# Designing a minibinder against DpdK

The target is the phospholipase D-like domain-containing protein DpdK from Escherichia coli.

Target sequence: MFGQQSLSVQFSGLILYPELIWLISPWMSDFDVIDNRGGQWSFLDPSWGARMISFQELLATAVNNGCPLRIVTRKDTHSVVFIERLLMRLSPDHDMQYLYHENLHAKGLL

Starting binder sequence: SEAELKRRREILTVMIMVVIIFRKARDNPKEFSDEDVDAFYSNLSPEIKEKLSKIDLKGLIERVKNGKITIAEARLKVLKILLN

All structures and binding effects described here are computed predictions rather than measurements.

## The first two helices

With I21W, the binder is predicted to hold the target less tightly. Binder Ile21, in helix 1, rests against target Leu44. Tryptophan also reaches target Phe43, but binder Ala39 loses that ring, and binder Asn43 loses its hydrogen bond to the backbone of target Gln40. The bulky indole may crowd helix 2. The starting design remains the running best.

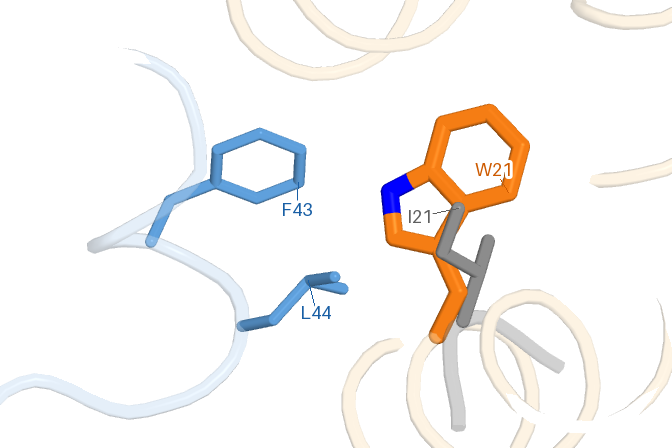
I21W beside target Phe43 and Leu44, with the old side chain gray, the new one orange and target residues blue. In every panel, a dashed line is a polar contact in that particular model; the text goes by what most predictions agree on, which may be fewer bonds.

Relative to the running best, A39L + L44A improves predicted binding. In helix 2, binder Leu39 meets target Phe43 as alanine did, while binder loop residue 44 only grazes target Trp41 before and after. Binder Arg9 gains contact with target Leu7, and binder Ala72 with target Glu19. Leucine plausibly covers the Phe43 ring better, though neither substitution is tested alone. Both are carried forward.

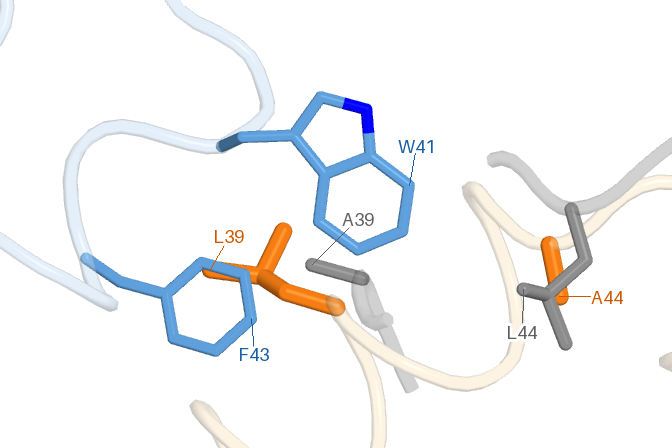
A39L + L44A with target Trp41 and Phe43.

As long as I16T is included, the binder is expected to underperform the running best. Binder Ile16, in helix 1, lies against target Ile21 and Leu58, and threonine keeps only Leu58. A smaller side chain bearing a hydroxyl probably suits this hydrophobic site poorly.

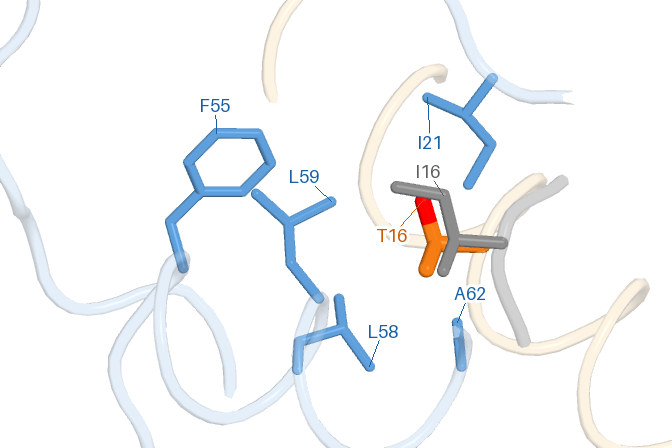
I16T among target Ile21, Phe55, Leu58, Leu59 and Ala62.

The computed affinity of the R9Q + R23D mutant comes out behind that of the running best. In helix 1, binder residue 9 trades target Leu7 for Asn65, hydrogen bonding to its backbone. Binder Arg23 bonds to the backbone of target Asn65 and Gly66, whereas Asp23 merely brushes target Ser6 and Phe31 in a different binding orientation. Aspartate cannot replace arginine as a hydrogen-bond donor, which may contribute, but the two substitutions are not separated.

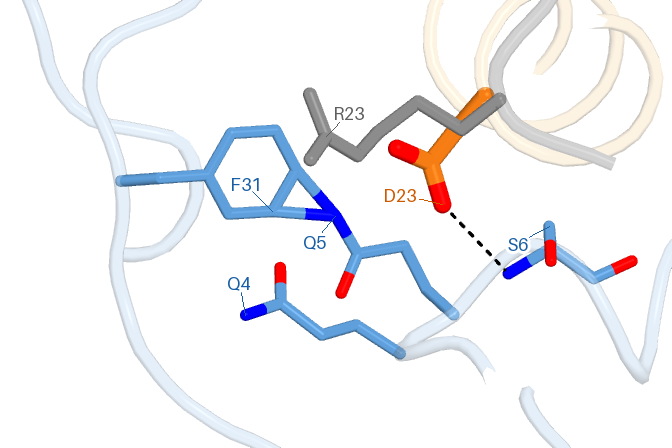
R23D near target Gln4, Gln5, Ser6 and Phe31, with the old binder superimposed on the new pose.

The prediction is that E4W + L39M weakens binding. Binder residue 4, in helix 1, has no lasting target contact in either form, and Met39 meets target Phe43 as leucine does. Binder Arg23 and Arg26 gain salt bridges to target Glu19, while binder Ala72 loses touch with it. These contacts do not clearly explain the decline.

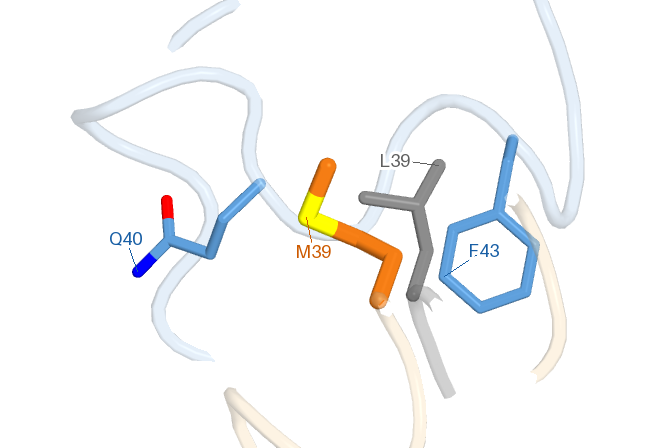
L39M beside target Gln40 and Phe43.

With L5F, the modelled binder holds the target about as tightly. Binder Leu5, early in helix 1, contacts target Gln4 and Leu7, while phenylalanine only skims target Gly3 and Leu7. Binder Arg9 also loses target Leu7, suggesting that this edge of the interface contributes little. The running best keeps leucine.

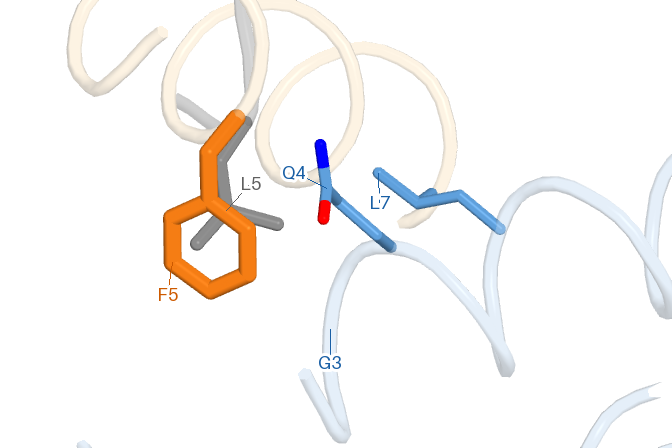
L5F near target Gly3, Gln4 and Leu7.

## Around target Pro18 and Phe43

Relative to the running best, A72I gives a poorer predicted binder. In helix 5, either side chain contacts target Pro18 and Glu19. Elsewhere, binder Leu12 replaces Met15 against target Leu14, and binder Ile16 loses target Ile21. Extra bulk against this target loop may disturb the seating of helix 1.

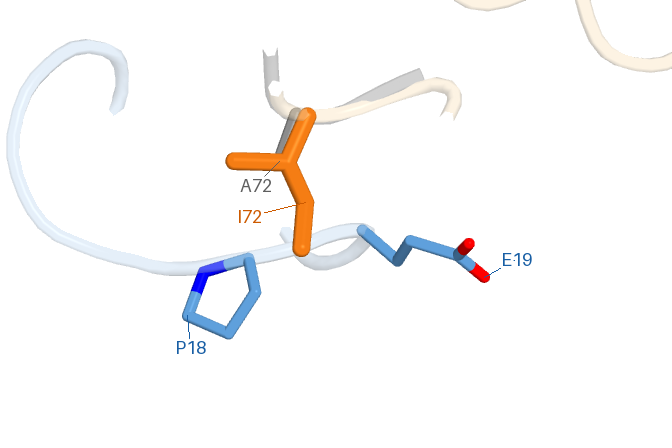
A72I beside target Pro18 and Glu19.

With D36L + A44Y included, the binder is expected to fall far short of the running best. Binder Asp36, in helix 2, contacts target Phe43, and leucine adds target Trp41. Binder Tyr44 loses the faint contact that alanine has with Trp41. The whole binder shifts, its Thr13 leaving target Ile34 and its Met15 leaving target Leu14. That displacement probably outweighs any local hydrophobic gain, and either substitution could cause it.

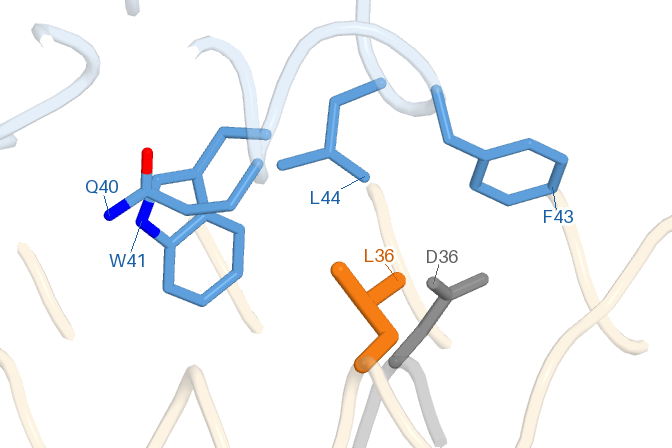
D36L near target Gln40, Trp41, Phe43 and Leu44, with the old binder superimposed on the new pose.

The predicted affinity of the D36G mutant, set against the running best, comes out behind. Glycine scarcely reaches target Phe43, and binder Leu39 and Phe40 lose that ring too, although binder Ile21 gains it. The hydrogen bond from binder Asn43 to target Gln40 also disappears. Glycine forms helices poorly and may loosen this whole face of helix 2.

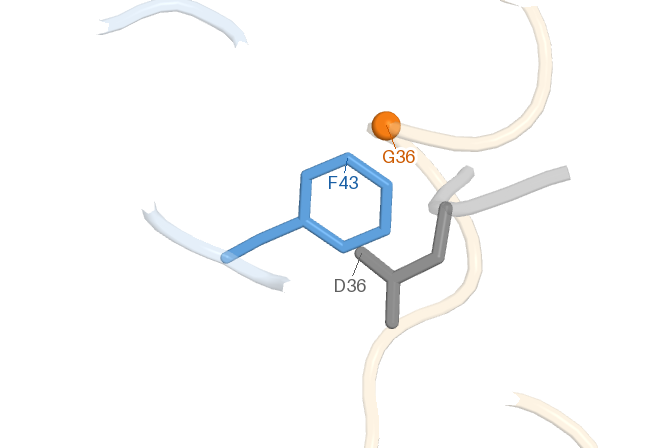
D36G beside target Phe43.

## The hydrophobic center and its margins

The expectation is that I16L leaves binding about unchanged. Binder Leu16 keeps target Leu58 and exchanges target Ile21 for Phe55 and Leu59. This site appears to accept another shape of similar nonpolar bulk. The running best retains isoleucine.

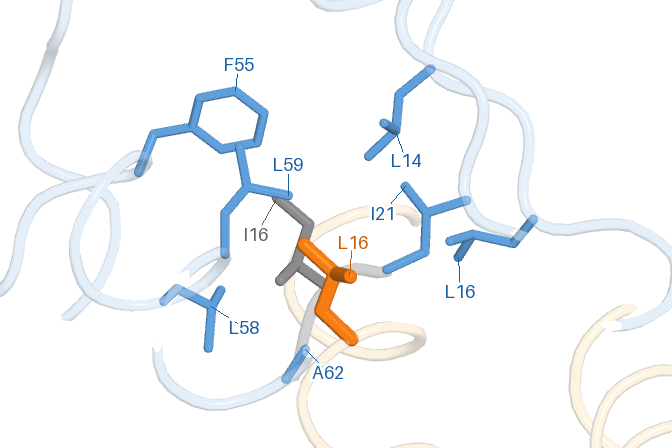
I16L among target residues including Ile21, Phe55, Leu58 and Leu59.

With L39R + L83N, the binder is predicted to bind about as tightly. Binder Arg39 still lies against target Phe43, perhaps through its aliphatic stem or a cation–π interaction. In helix 5, binder Asn83 gives up leucine's contact with target Phe11. Both positions may be tolerant, or the effects may cancel. Neither substitution is kept.

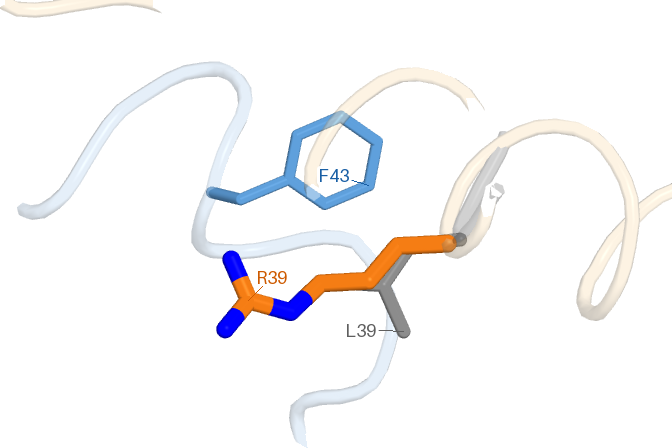
L39R beside target Phe43.

Relative to the running best, L12E gives a roughly equivalent predicted binder and is not adopted. In helix 1, binder residue 12 moves from target Gln10 to Phe11. Binder Arg75 gains a hydrogen bond to the backbone of target Tyr17, while binder Met15 and Ile16 lose target Leu14 and Ile21, respectively. The gains may offset the losses.

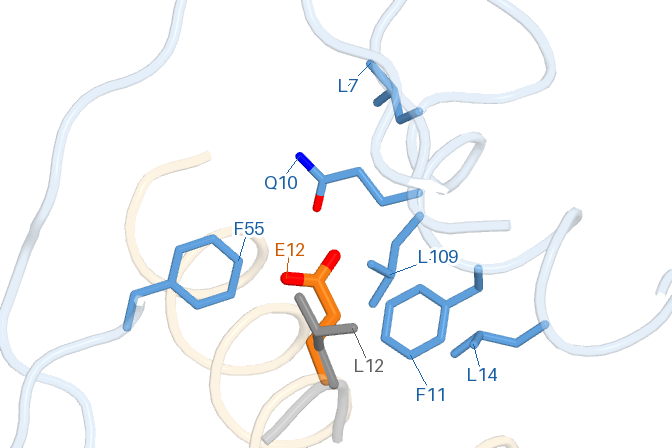
L12E near target residues including Leu7, Gln10, Phe11 and Leu14.

As long as I16A is included, the binder is expected to trail the running best. Like threonine, alanine keeps target Leu58 but loses target Ile21, and here binder Leu79 also loses target Phe11. Since leucine gives up Ile21 without penalty, the likely requirement is enough hydrophobic volume to fill the site, rather than that particular contact.

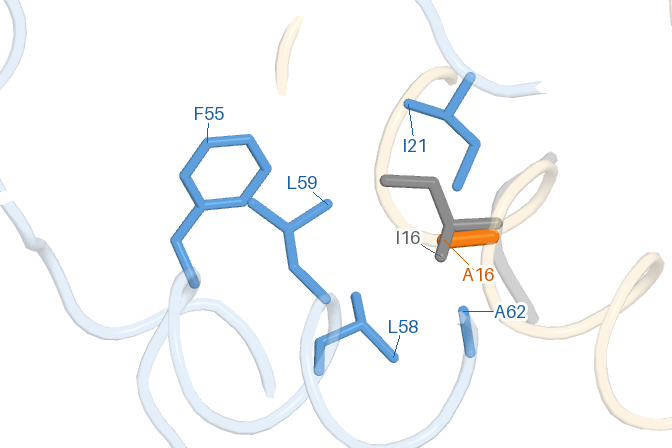
I16A among target Ile21, Phe55, Leu58, Leu59 and Ala62.

The computed affinity of the L76M mutant comes out about even with that of the running best. Binder Leu76, in helix 5, touches target Ile15 and Pro18, while methionine retains only Ile15. Another nonpolar side chain seems adequate here, but leucine stays.

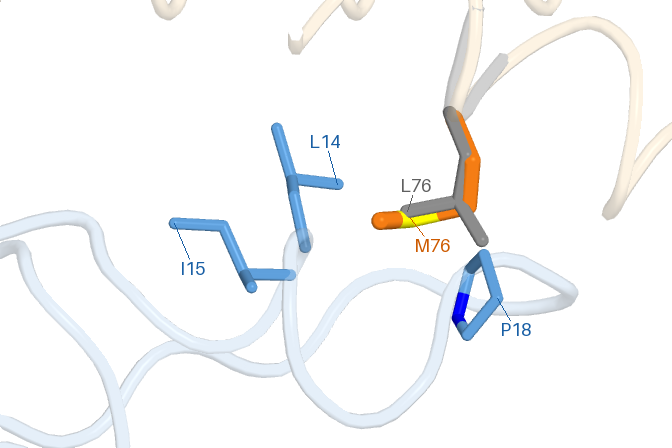
L76M near target Leu14, Ile15 and Pro18.

## The target's strands and neighboring patches

The prediction is that T13I + M17P greatly weakens binding. In helix 1, binder Ile13 keeps target Val33 but loses Ile34. Binder Met17 spans target Ile34, Trp41 and Leu44, whereas proline contacts Leu44 and Leu58. The binder shifts, shedding other helix 1 contacts. Proline lacks the backbone amide hydrogen a helix needs, so distortion is plausible, although this pair alone cannot assign the cause.

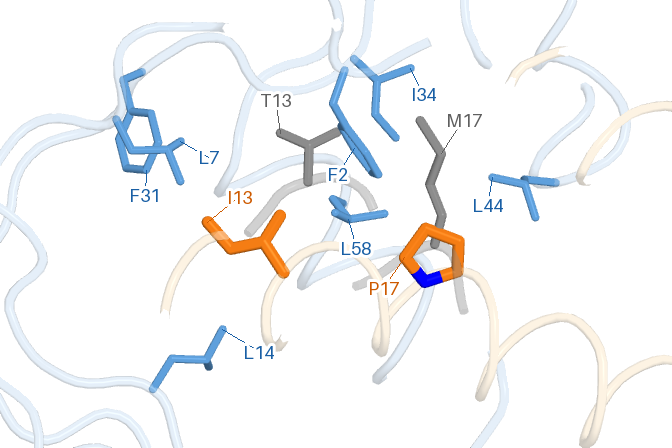
T13I + M17P with target residues including Phe31, Ile34, Leu44 and Leu58.

With T70N + A72L, the modelled binder holds the target less tightly. Binder loop residue 70 makes no persistent target contact either way. Binder Leu72 keeps target Pro18 but loses Glu19, which forms salt bridges with binder Arg23 and Arg26 as the binder shifts. As with A72I, binder Met15 leaves target Leu14. This fits a lack of room at position 72, though T70N may contribute.

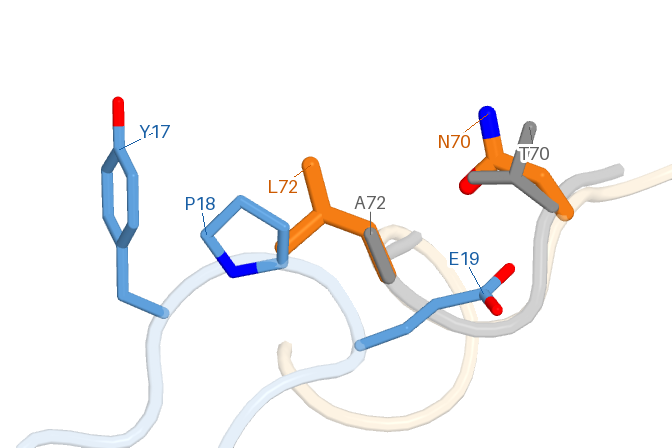
T70N + A72L near target Tyr17, Pro18 and Glu19.

Relative to the running best, F40L gives a far poorer predicted binder. Binder Phe40, in helix 2, engages target Trp41 and Phe43, while leucine reaches only Trp41. Binder Met15 also loses target Leu14, and binder Lys24 loses target Leu44 and Asn65. The aromatic cluster probably anchors the interface in a way that a smaller aliphatic group cannot.

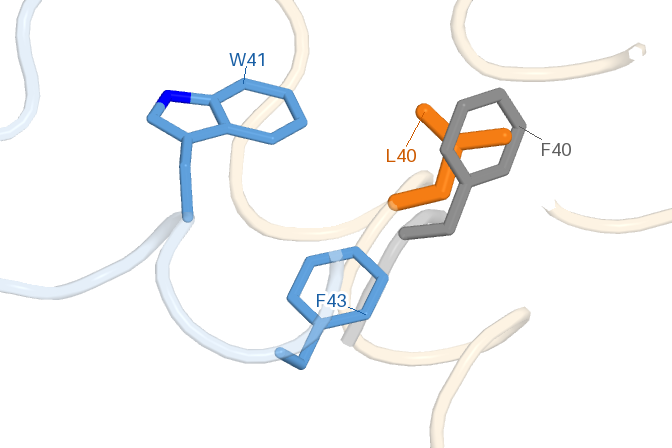
F40L beside target Trp41 and Phe43.

As long as T13I is included on its own, the binder is expected to outbind the running best. Binder Thr13 contacts target Val33 and Ile34, whereas isoleucine contacts target Val33, Phe55 and Leu58. Replacing the hydroxyl with a larger hydrocarbon group likely suits these nonpolar neighbors. The result also points to proline as the main liability in T13I + M17P. T13I is carried forward.

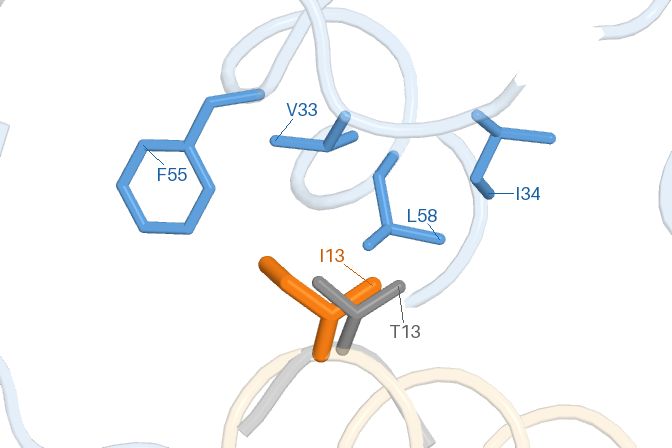
T13I among target Val33, Ile34, Phe55 and Leu58.

## The whole interface

The best design overall carries T13I + A39L + L44A and is predicted to bind far better than the starting design, with a confidently modelled interface.

Final binder sequence: SEAELKRRREILIVMIMVVIIFRKARDNPKEFSDEDVDLFYSNASPEIKEKLSKIDLKGLIERVKNGKITIAEARLKVLKILLN

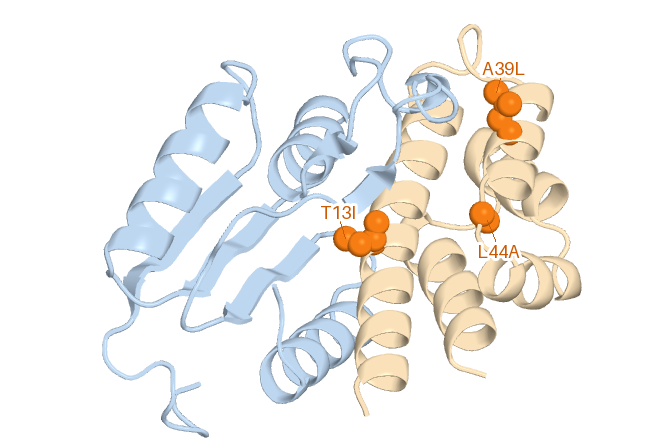
The final complex, with the target pale blue, the binder pale orange and side chains that differ from the start shown as orange spheres.

The predictions favor a binder that lays an unbroken hydrophobic helix across DpdK. In helix 1, this means isoleucine at position 13 and isoleucine or leucine at 16, both near target Leu58. Binder Met17 and Arg23 are worth retaining for their nonpolar contacts and backbone hydrogen bonding, respectively, although neither is varied alone.

Against target Trp41 and Phe43, the predictions strongly favor aromatic Phe40 in the binder, supported by Asp36 and the pairing of Leu39 with Ala44. Beside target Pro18, they favor a small residue at binder position 72. Binder positions 5, 12 and 76 tolerate the substitutions tried.

The predictions argue against proline within helix 1, a small side chain at binder position 16, tryptophan at 21, glycine at 36, leucine at 40 and added bulk at 72. New contacts, even salt bridges, do not by themselves improve predicted binding, so each gain needs weighing against what the rest of the interface loses.